# Mutating a minibinder against an inhibitor I9 domain

The target is an inhibitor I9 domain-containing protein from Omphalotaceae, possibly a single domain of it, and the starting design is a 94-residue minibinder.

Target sequence: MSNYIISFKDTATPEQIQEFQNEVTSGGGELKHTFKLNPGFSAKIQPQTLQAFKEKASLSDSIIASIEEDGVVTTQ

Starting design: GKIEVQVFKSEEPGFIRVLVVKDGEAISFKVDDRKKFDKNGNPVLTIKMKAKNYKDYSKKEKKELKKLLKKAAKKAMKLMKNYSKDFKVIVEFN

Folding the sequences together gives this model.
């Protein structure tokens, strides 16, 4: 289960974003952070949930702007 | 407080996605990871961020946000082993 950032278009409402967050937890994932200033969140996301998000993102009316994978060294 | 920085792959070629957490609050932004120079030959680090409601920020809040973004981007570039103390750091809000 990998960590991702899901970013949303400016048209996305907080309620729509929360629906995606709920799908993460319902699918057995773990929310990490909800972003304050830009529409998005970071989460650990199960592969089946991630695939569903990628399919939704491919739709022309999608509110998803990007799905970006952790490739990363974290500072402490 | 302390800041925590995480670097993600960006879908946009030539950029990295950066997550910064300070005092439990998180934001993300992009950094142009391509090597660029200004007209005087100074290396340039460009930060791009969409900030919903940025127009409603006070001058002080805008200054503090820019300071946080610059600090986080420099930390991210150090993690990437791509930092220069000579970087001219530019913040663009879109």
């Amino acid at each position: 289960m990998s960590n991702y950032i899901i970013s949303f278009k400016d048209t996305a409402t907080p309620e729509q974003i929360q629906e995606f967050q709920n799908e993460v937890t319902s699918g057995g994932g773990e929310l990490k952070h909800t972003f304050k200033l830009n529409p998005g969140f970071s989460a650990k996301i199960q592969p089946q949930t991630l695939q569903a998000f990628k399919e939704k993102a491919s739709l022309s009316d999608s509110i998803i702007a990007s799905i970006e994978e952790d490739g990363v060294v974290t500072t402490q | 407080g302390k800041i925590e920085v995480q670097v993600f792959k960006s879908e946009e070629p030539g950029f990295i996605r950066v997550l910064v957490v300070k005092d439990g609050e998180a934001i993300s932004f992009k950094v142009d990871d391509r090597k660029k120079f200004d007209k005087n030959g100074n290396p340039v680090l460009t930060i791009k961020m969409k900030a919903k409601n940025y127009k409603d920020y006070s001058k002080k809040e805008k200054k503090e946000l820019k300071k946080l973004l610059k600090k986080a981007a420099k930390k991210a570039m150090k993690l990437m082993k791509n930092y220069s103390k000579d970087f001219k750091v530019i913040v663009e809000f879109n």

Binder F8, on strand 1, lies against target N3, Y4, I5, E69 and D70. The following loop, K9 to E11, hydrogen-bonds to target I67, E68 and E69. On binder strand 2, R17 forms a salt bridge with target E68, while L19 and V21 rest on target F35 and H33. Binder strand 3 runs beside the target's F35–N38 loop, whose L37 meets binder I27, M49 and L65.

All structures and binding outcomes here are computed, with nothing measured. Each round mutates the best design so far, the incumbent, and is compared with it.

## Round 1: A26L

A26L is computed to be strongly unfavorable. In strand 3, the alanine sits against target H33 and F35 and makes a backbone hydrogen bond with target K36. The variant has no reliable pose. A leucine probably needs more room than this close backbone pairing allows.

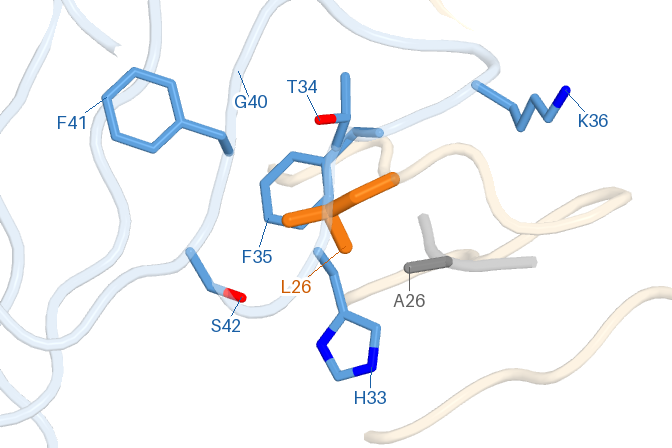
A26L laid onto the earlier design's pose near target H33, F35 and K36, with the old side chain gray, the new one orange and target residues blue. Each close-up shows one of several predicted models, with close polar atoms joined by dashes; some don't hold up in repeat predictions, and the text doesn't count them.

## Round 2: V21H

With V21H, predicted binding is reduced. Both side chains reach from strand 2 to target H33, and binder L19 even adds contact with target I5, so the contacts do not explain the decline. A compact nonpolar group may suit this spot better than a polar ring.

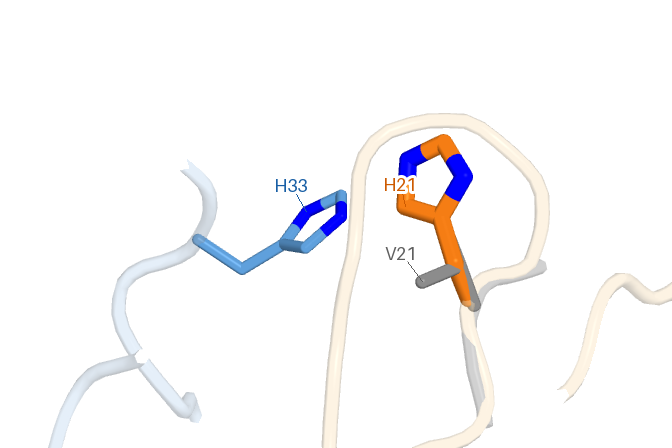
V21H beside target H33.

## Round 3: L19I, E25D and S28G

Together, L19I, E25D and S28G sharply reduce predicted binding. In the incumbent, L19 touches target F35, E25 touches target K36, and S28 hydrogen-bonds to target N38. The variant cannot be placed with confidence. Altered branching, a shorter acid or a flexible glycine in a strand could each contribute.

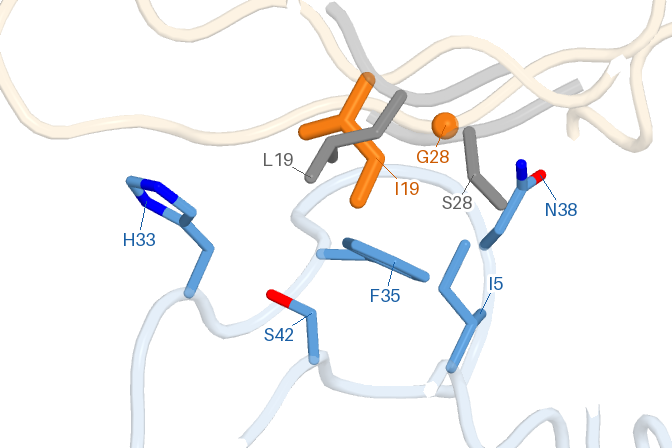
L19I and S28G near target I5, H33, F35 and N38.

## Round 4: E11T

E11T leaves predicted binding essentially unchanged. Threonine in this loop gives up glutamate's contact with target S66 and I67, including the hydrogen bond to the I67 backbone, but its own backbone still bonds to target E68. The glutamate side chain therefore appears dispensable. With no gain, the starting design stays the incumbent.

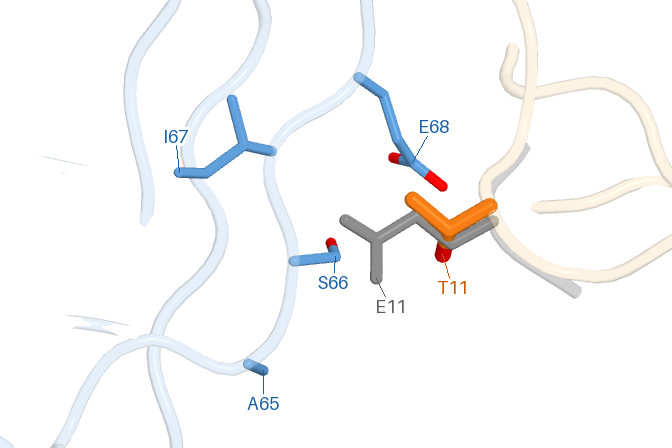
E11T alongside target S66, I67 and E68.

## Round 5: V7L and D33A

The pair V7L and D33A is computed to be favorable, and both mutations carry forward. On strand 1, valine only grazes target D70 and G71, whereas the longer leucine reaches target V72. Binder loop position 33 has no lasting target contact before or after, and binder K50 picks up contact with target D10. Added hydrophobic contact is a plausible cause, although neither mutation is tested alone.

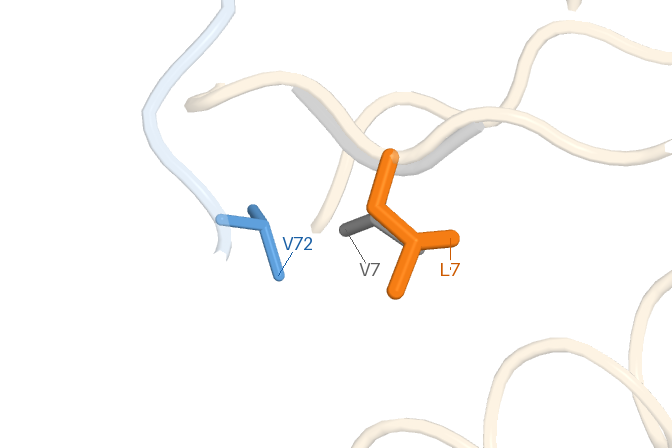
V7L next to target V72.

## Round 6: E11R

Predicted binding is reduced by E11R. Arginine keeps the backbone bond to target E68 and lies against target S66 and E68, but loses the bond to I67. Threonine lost that bond at no cost, so the cause probably lies elsewhere. The long, positive side chain may shift the fit: binder I16 and M80 gain target V73, while binder K9 and K50 leave target G71 and P39.

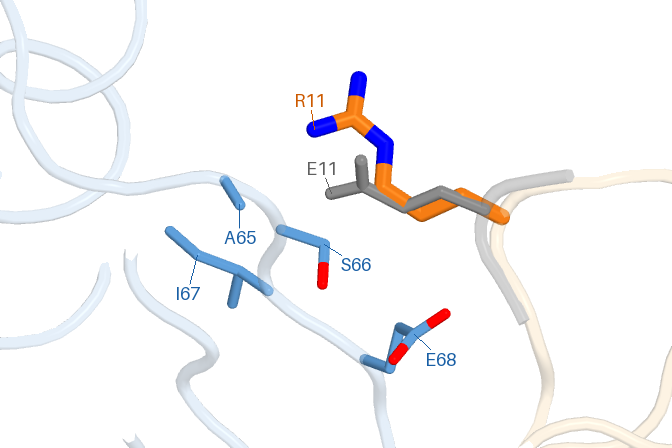
E11R with target S66, I67 and E68.

## Round 7: L19A

L19A is computed to be highly unfavorable, and no dependable pose remains. The leucine extends from strand 2 onto target F35. A methyl group likely falls short of that ring and leaves a gap between the two proteins. Because the mutation comes alone, it is direct evidence that the prediction depends on this side chain.

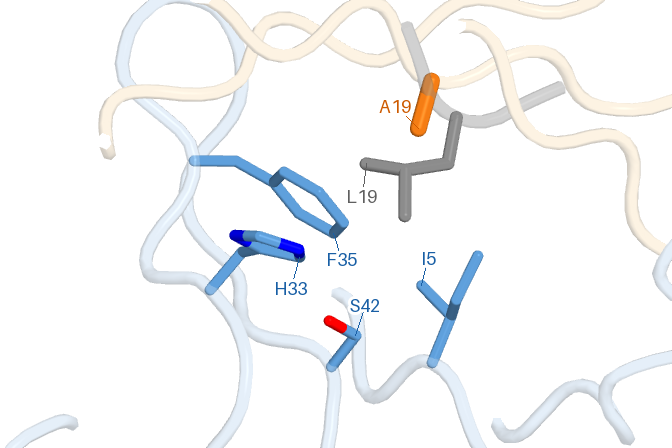
L19A facing target I5, H33, F35 and S42.

## Round 8: S28T

S28T improves predicted binding and joins the incumbent. Threonine keeps serine's contact with target F35 and its backbone bond to target N38, but trades the side-chain hydrogen bond for packing against N38. Binder K50 gains a backbone bond to N38 while leaving target D10, and binder K9 leaves target G71. Threonine's extra methyl and preference for strands may seat strand 3 better against the target loop.

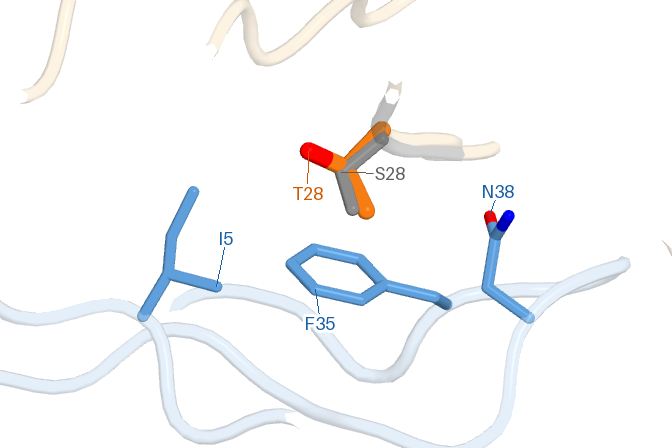
S28T near target I5, F35 and N38.

## Round 9: L7M, L65F and N82W

Combining L7M, L65F and N82W brings a large drop in predicted binding. In the incumbent, L7 now only brushes target D70 and G71, loop residue N82 brushes target T75, and L65 in helix 1 rests on target L37. The variant's placement is uncertain. The bulky aromatics may crowd the interface or the binder's fold, but their effects cannot be separated from that of methionine.

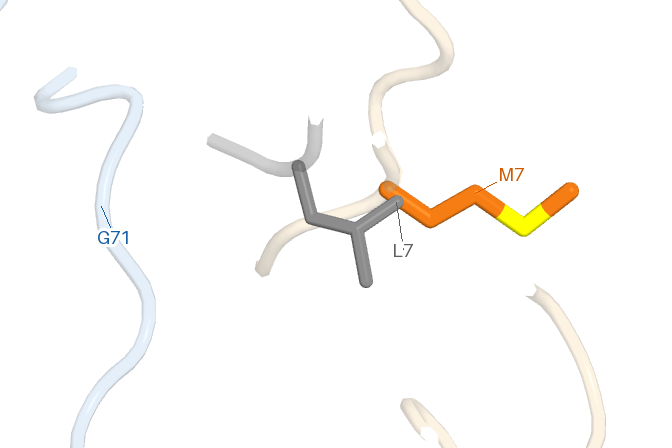
L7M beside target G71.

## Round 10: K9R and E25R

K9R with E25R is computed to be very unfavorable, with no trustworthy pose. The incumbent's K9 has a backbone bond and a salt bridge to target E69, and its E25 has a salt bridge to target K36. K9R preserves charge, while E25R puts a positive group by a lysine. Repulsion there is a reasonable suspect, though unproven.

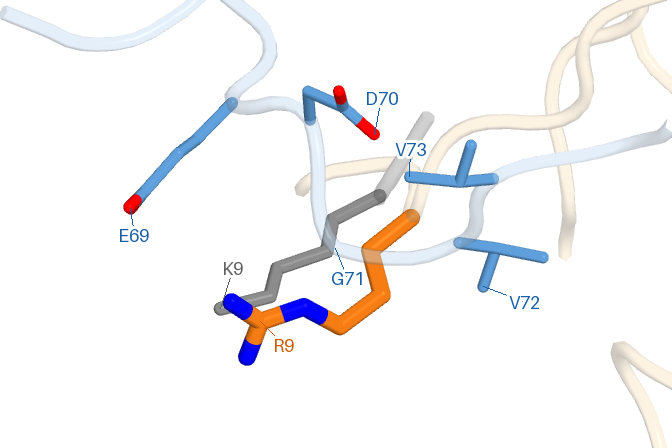
K9R along the target stretch from E69 to V73.

## Round 11: F8L, I27F and M49L

Predicted binding falls steeply with F8L, I27F and M49L. Binder positions 27 and 49 still touch target L37, but L8 retains only D70 from the target patch that phenylalanine covered. Binder K9 loses its backbone bond to target E69, and binder R17 and V21 lose packing with target E68 and H33, despite some new contacts elsewhere. This suggests that the ring anchors the area, though the other mutations may share responsibility.

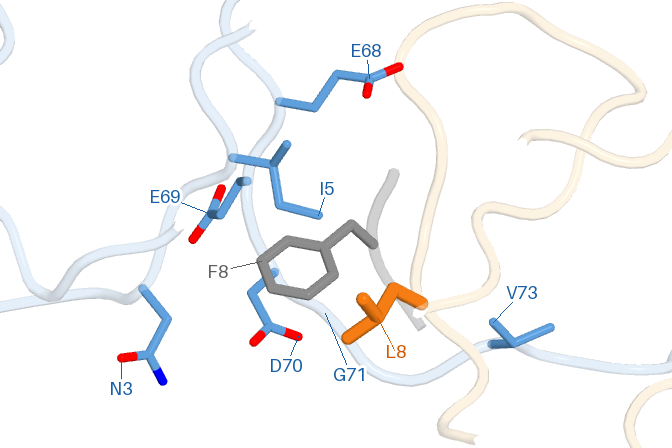
F8L among target N3, I5, E69 and D70.

## Round 12: F8Y, E11T and L19E

The set F8Y, E11T and L19E greatly reduces predicted binding. Y8 keeps phenylalanine's partners, and T11 keeps the backbone bond to target E68. E19 still touches target F35 and adds a hydrogen bond to target S42. However, binder E25, T28 and M49 lose interactions with target K36, N38 and L37, respectively. Since E11T was neutral earlier, likelier causes are a charge against F35 or the added tyrosine hydroxyl.

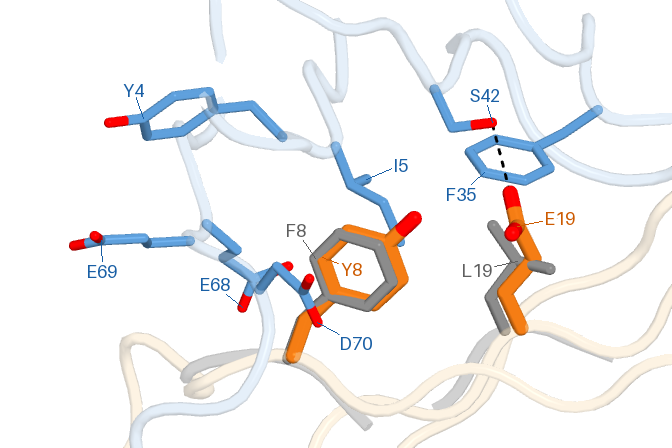
F8Y and L19E with target Y4, I5, F35, S42 and D70.

## Round 13: F8K, K9L and S58T

F8K, K9L and S58T are jointly computed to be strongly unfavorable, leaving the pose unresolved. F8K removes the ring lying on target N3, Y4 and I5, and leucine cannot reproduce K9's salt bridge to target E69. Binder S58 is a loop residue without persistent target contact, so the first two mutations are the more probable causes.

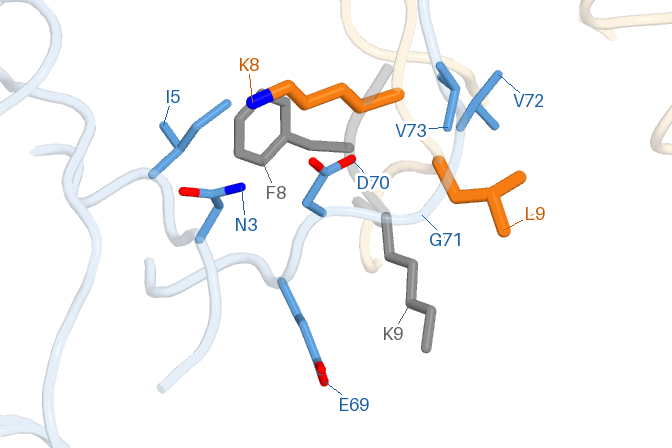
F8K and K9L near target N3, I5, E69 and D70.

## Round 14: R17H and I27V

With R17H and I27V, predicted binding is much reduced and the complex is poorly defined. R17 lies against target I5 and pairs with target E68, a dual role that a shorter, mostly neutral histidine is unlikely to fill. Valine also trims the side chain that touches target L37. Either loss could matter.

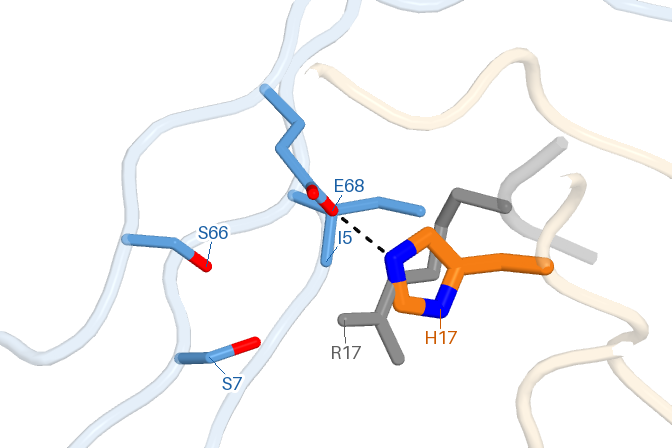
R17H by target I5, S7, S66 and E68.

## Round 15: F8N and S10R

F8N plus S10R is computed to be markedly unfavorable and yields no convincing pose. A small amide replaces the broad ring at binder position 8, and a long arginine replaces the loop serine that hydrogen-bonds to target E68. Lost packing or crowding may outweigh any attraction between arginine and the nearby target acids.

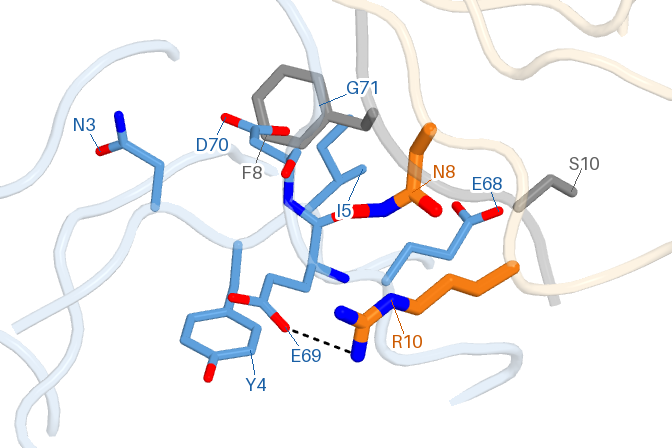
F8N and S10R around target I5, E68, E69 and D70.

## Round 16: A51V, Y57L and A73G

Predicted binding is improved by A51V, Y57L and A73G, and all three enter the incumbent. Binder loop position 51 skims target L37 before and after, while loop position 57 loses its faint contact with L37. Binder position 73, in helix 1, has no regular target contact, and binder K50 leaves target P39. These contacts do not account for the gain, which may arise within the binder's fold.

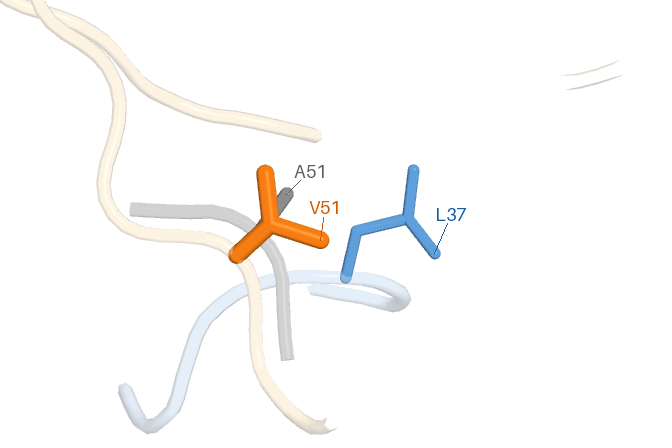
A51V next to target L37.

## Round 17: F8Y, S10K and A26Q

F8Y, S10K and A26Q together are computed to be heavily unfavorable, with no reliable placement. Tyrosine adds a hydroxyl to the ring near target I5, and lysine replaces the serine bonded to target E68. Glutamine enlarges the residue beside target H33 and F35. That fits the crowding suspected for A26L, without isolating it.

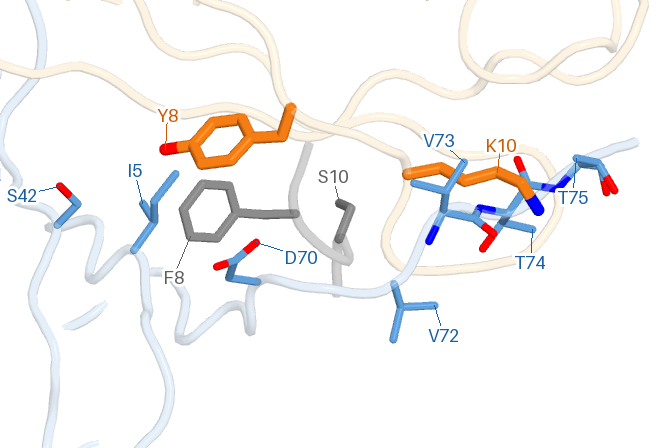
F8Y and S10K laid onto the earlier design's pose near target I5, S42, D70 and V73.

## The final design

The overall best is the round 16 design, carrying V7L, S28T, D33A, A51V, Y57L and A73G. Its predicted binding is greatly improved over the start, and its modelled interface is confident.

Final sequence: GKIEVQLFKSEEPGFIRVLVVKDGEAITFKVDARKKFDKNGNPVLTIKMKVKNYKDLSKKEKKELKKLLKKAGKKAMKLMKNYSKDFKVIVEFN

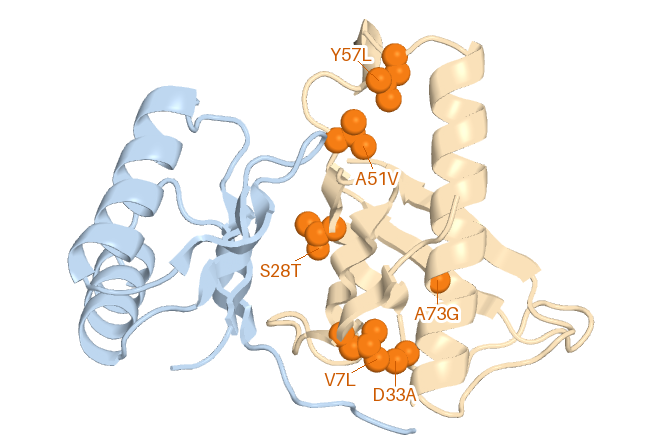
The whole final complex, with the target pale blue, the binder pale orange and side chains that differ from the start as orange spheres.

## What this target wants from a binder

Along the target's H33–N38 stretch, the predictions favor close backbone pairing and well-fitted side chains. Single mutations support leucine at binder position 19 against target F35, valine at 21 against H33, a small alanine at 26, and threonine at 28 beside N38. The final model also surrounds target L37 with hydrophobic binder I27, M49 and L65, and pairs binder E25 with target K36.

Around target I5, E68 and E69, the predictions favor keeping aromatic F8, positive K9 and R17, and small, polar S10, although these were only ever changed in combinations. Binder position 11 tolerates glutamate or threonine. Leucine at 7 ends up against target V73, but its benefit is not isolated.

The predictions argue against enlarging binder position 26, shrinking 19, or placing histidine at 21 or arginine at 11. More tentatively, they disfavor replacing F8, putting a charge against target F35, or reversing the charge that faces target K36.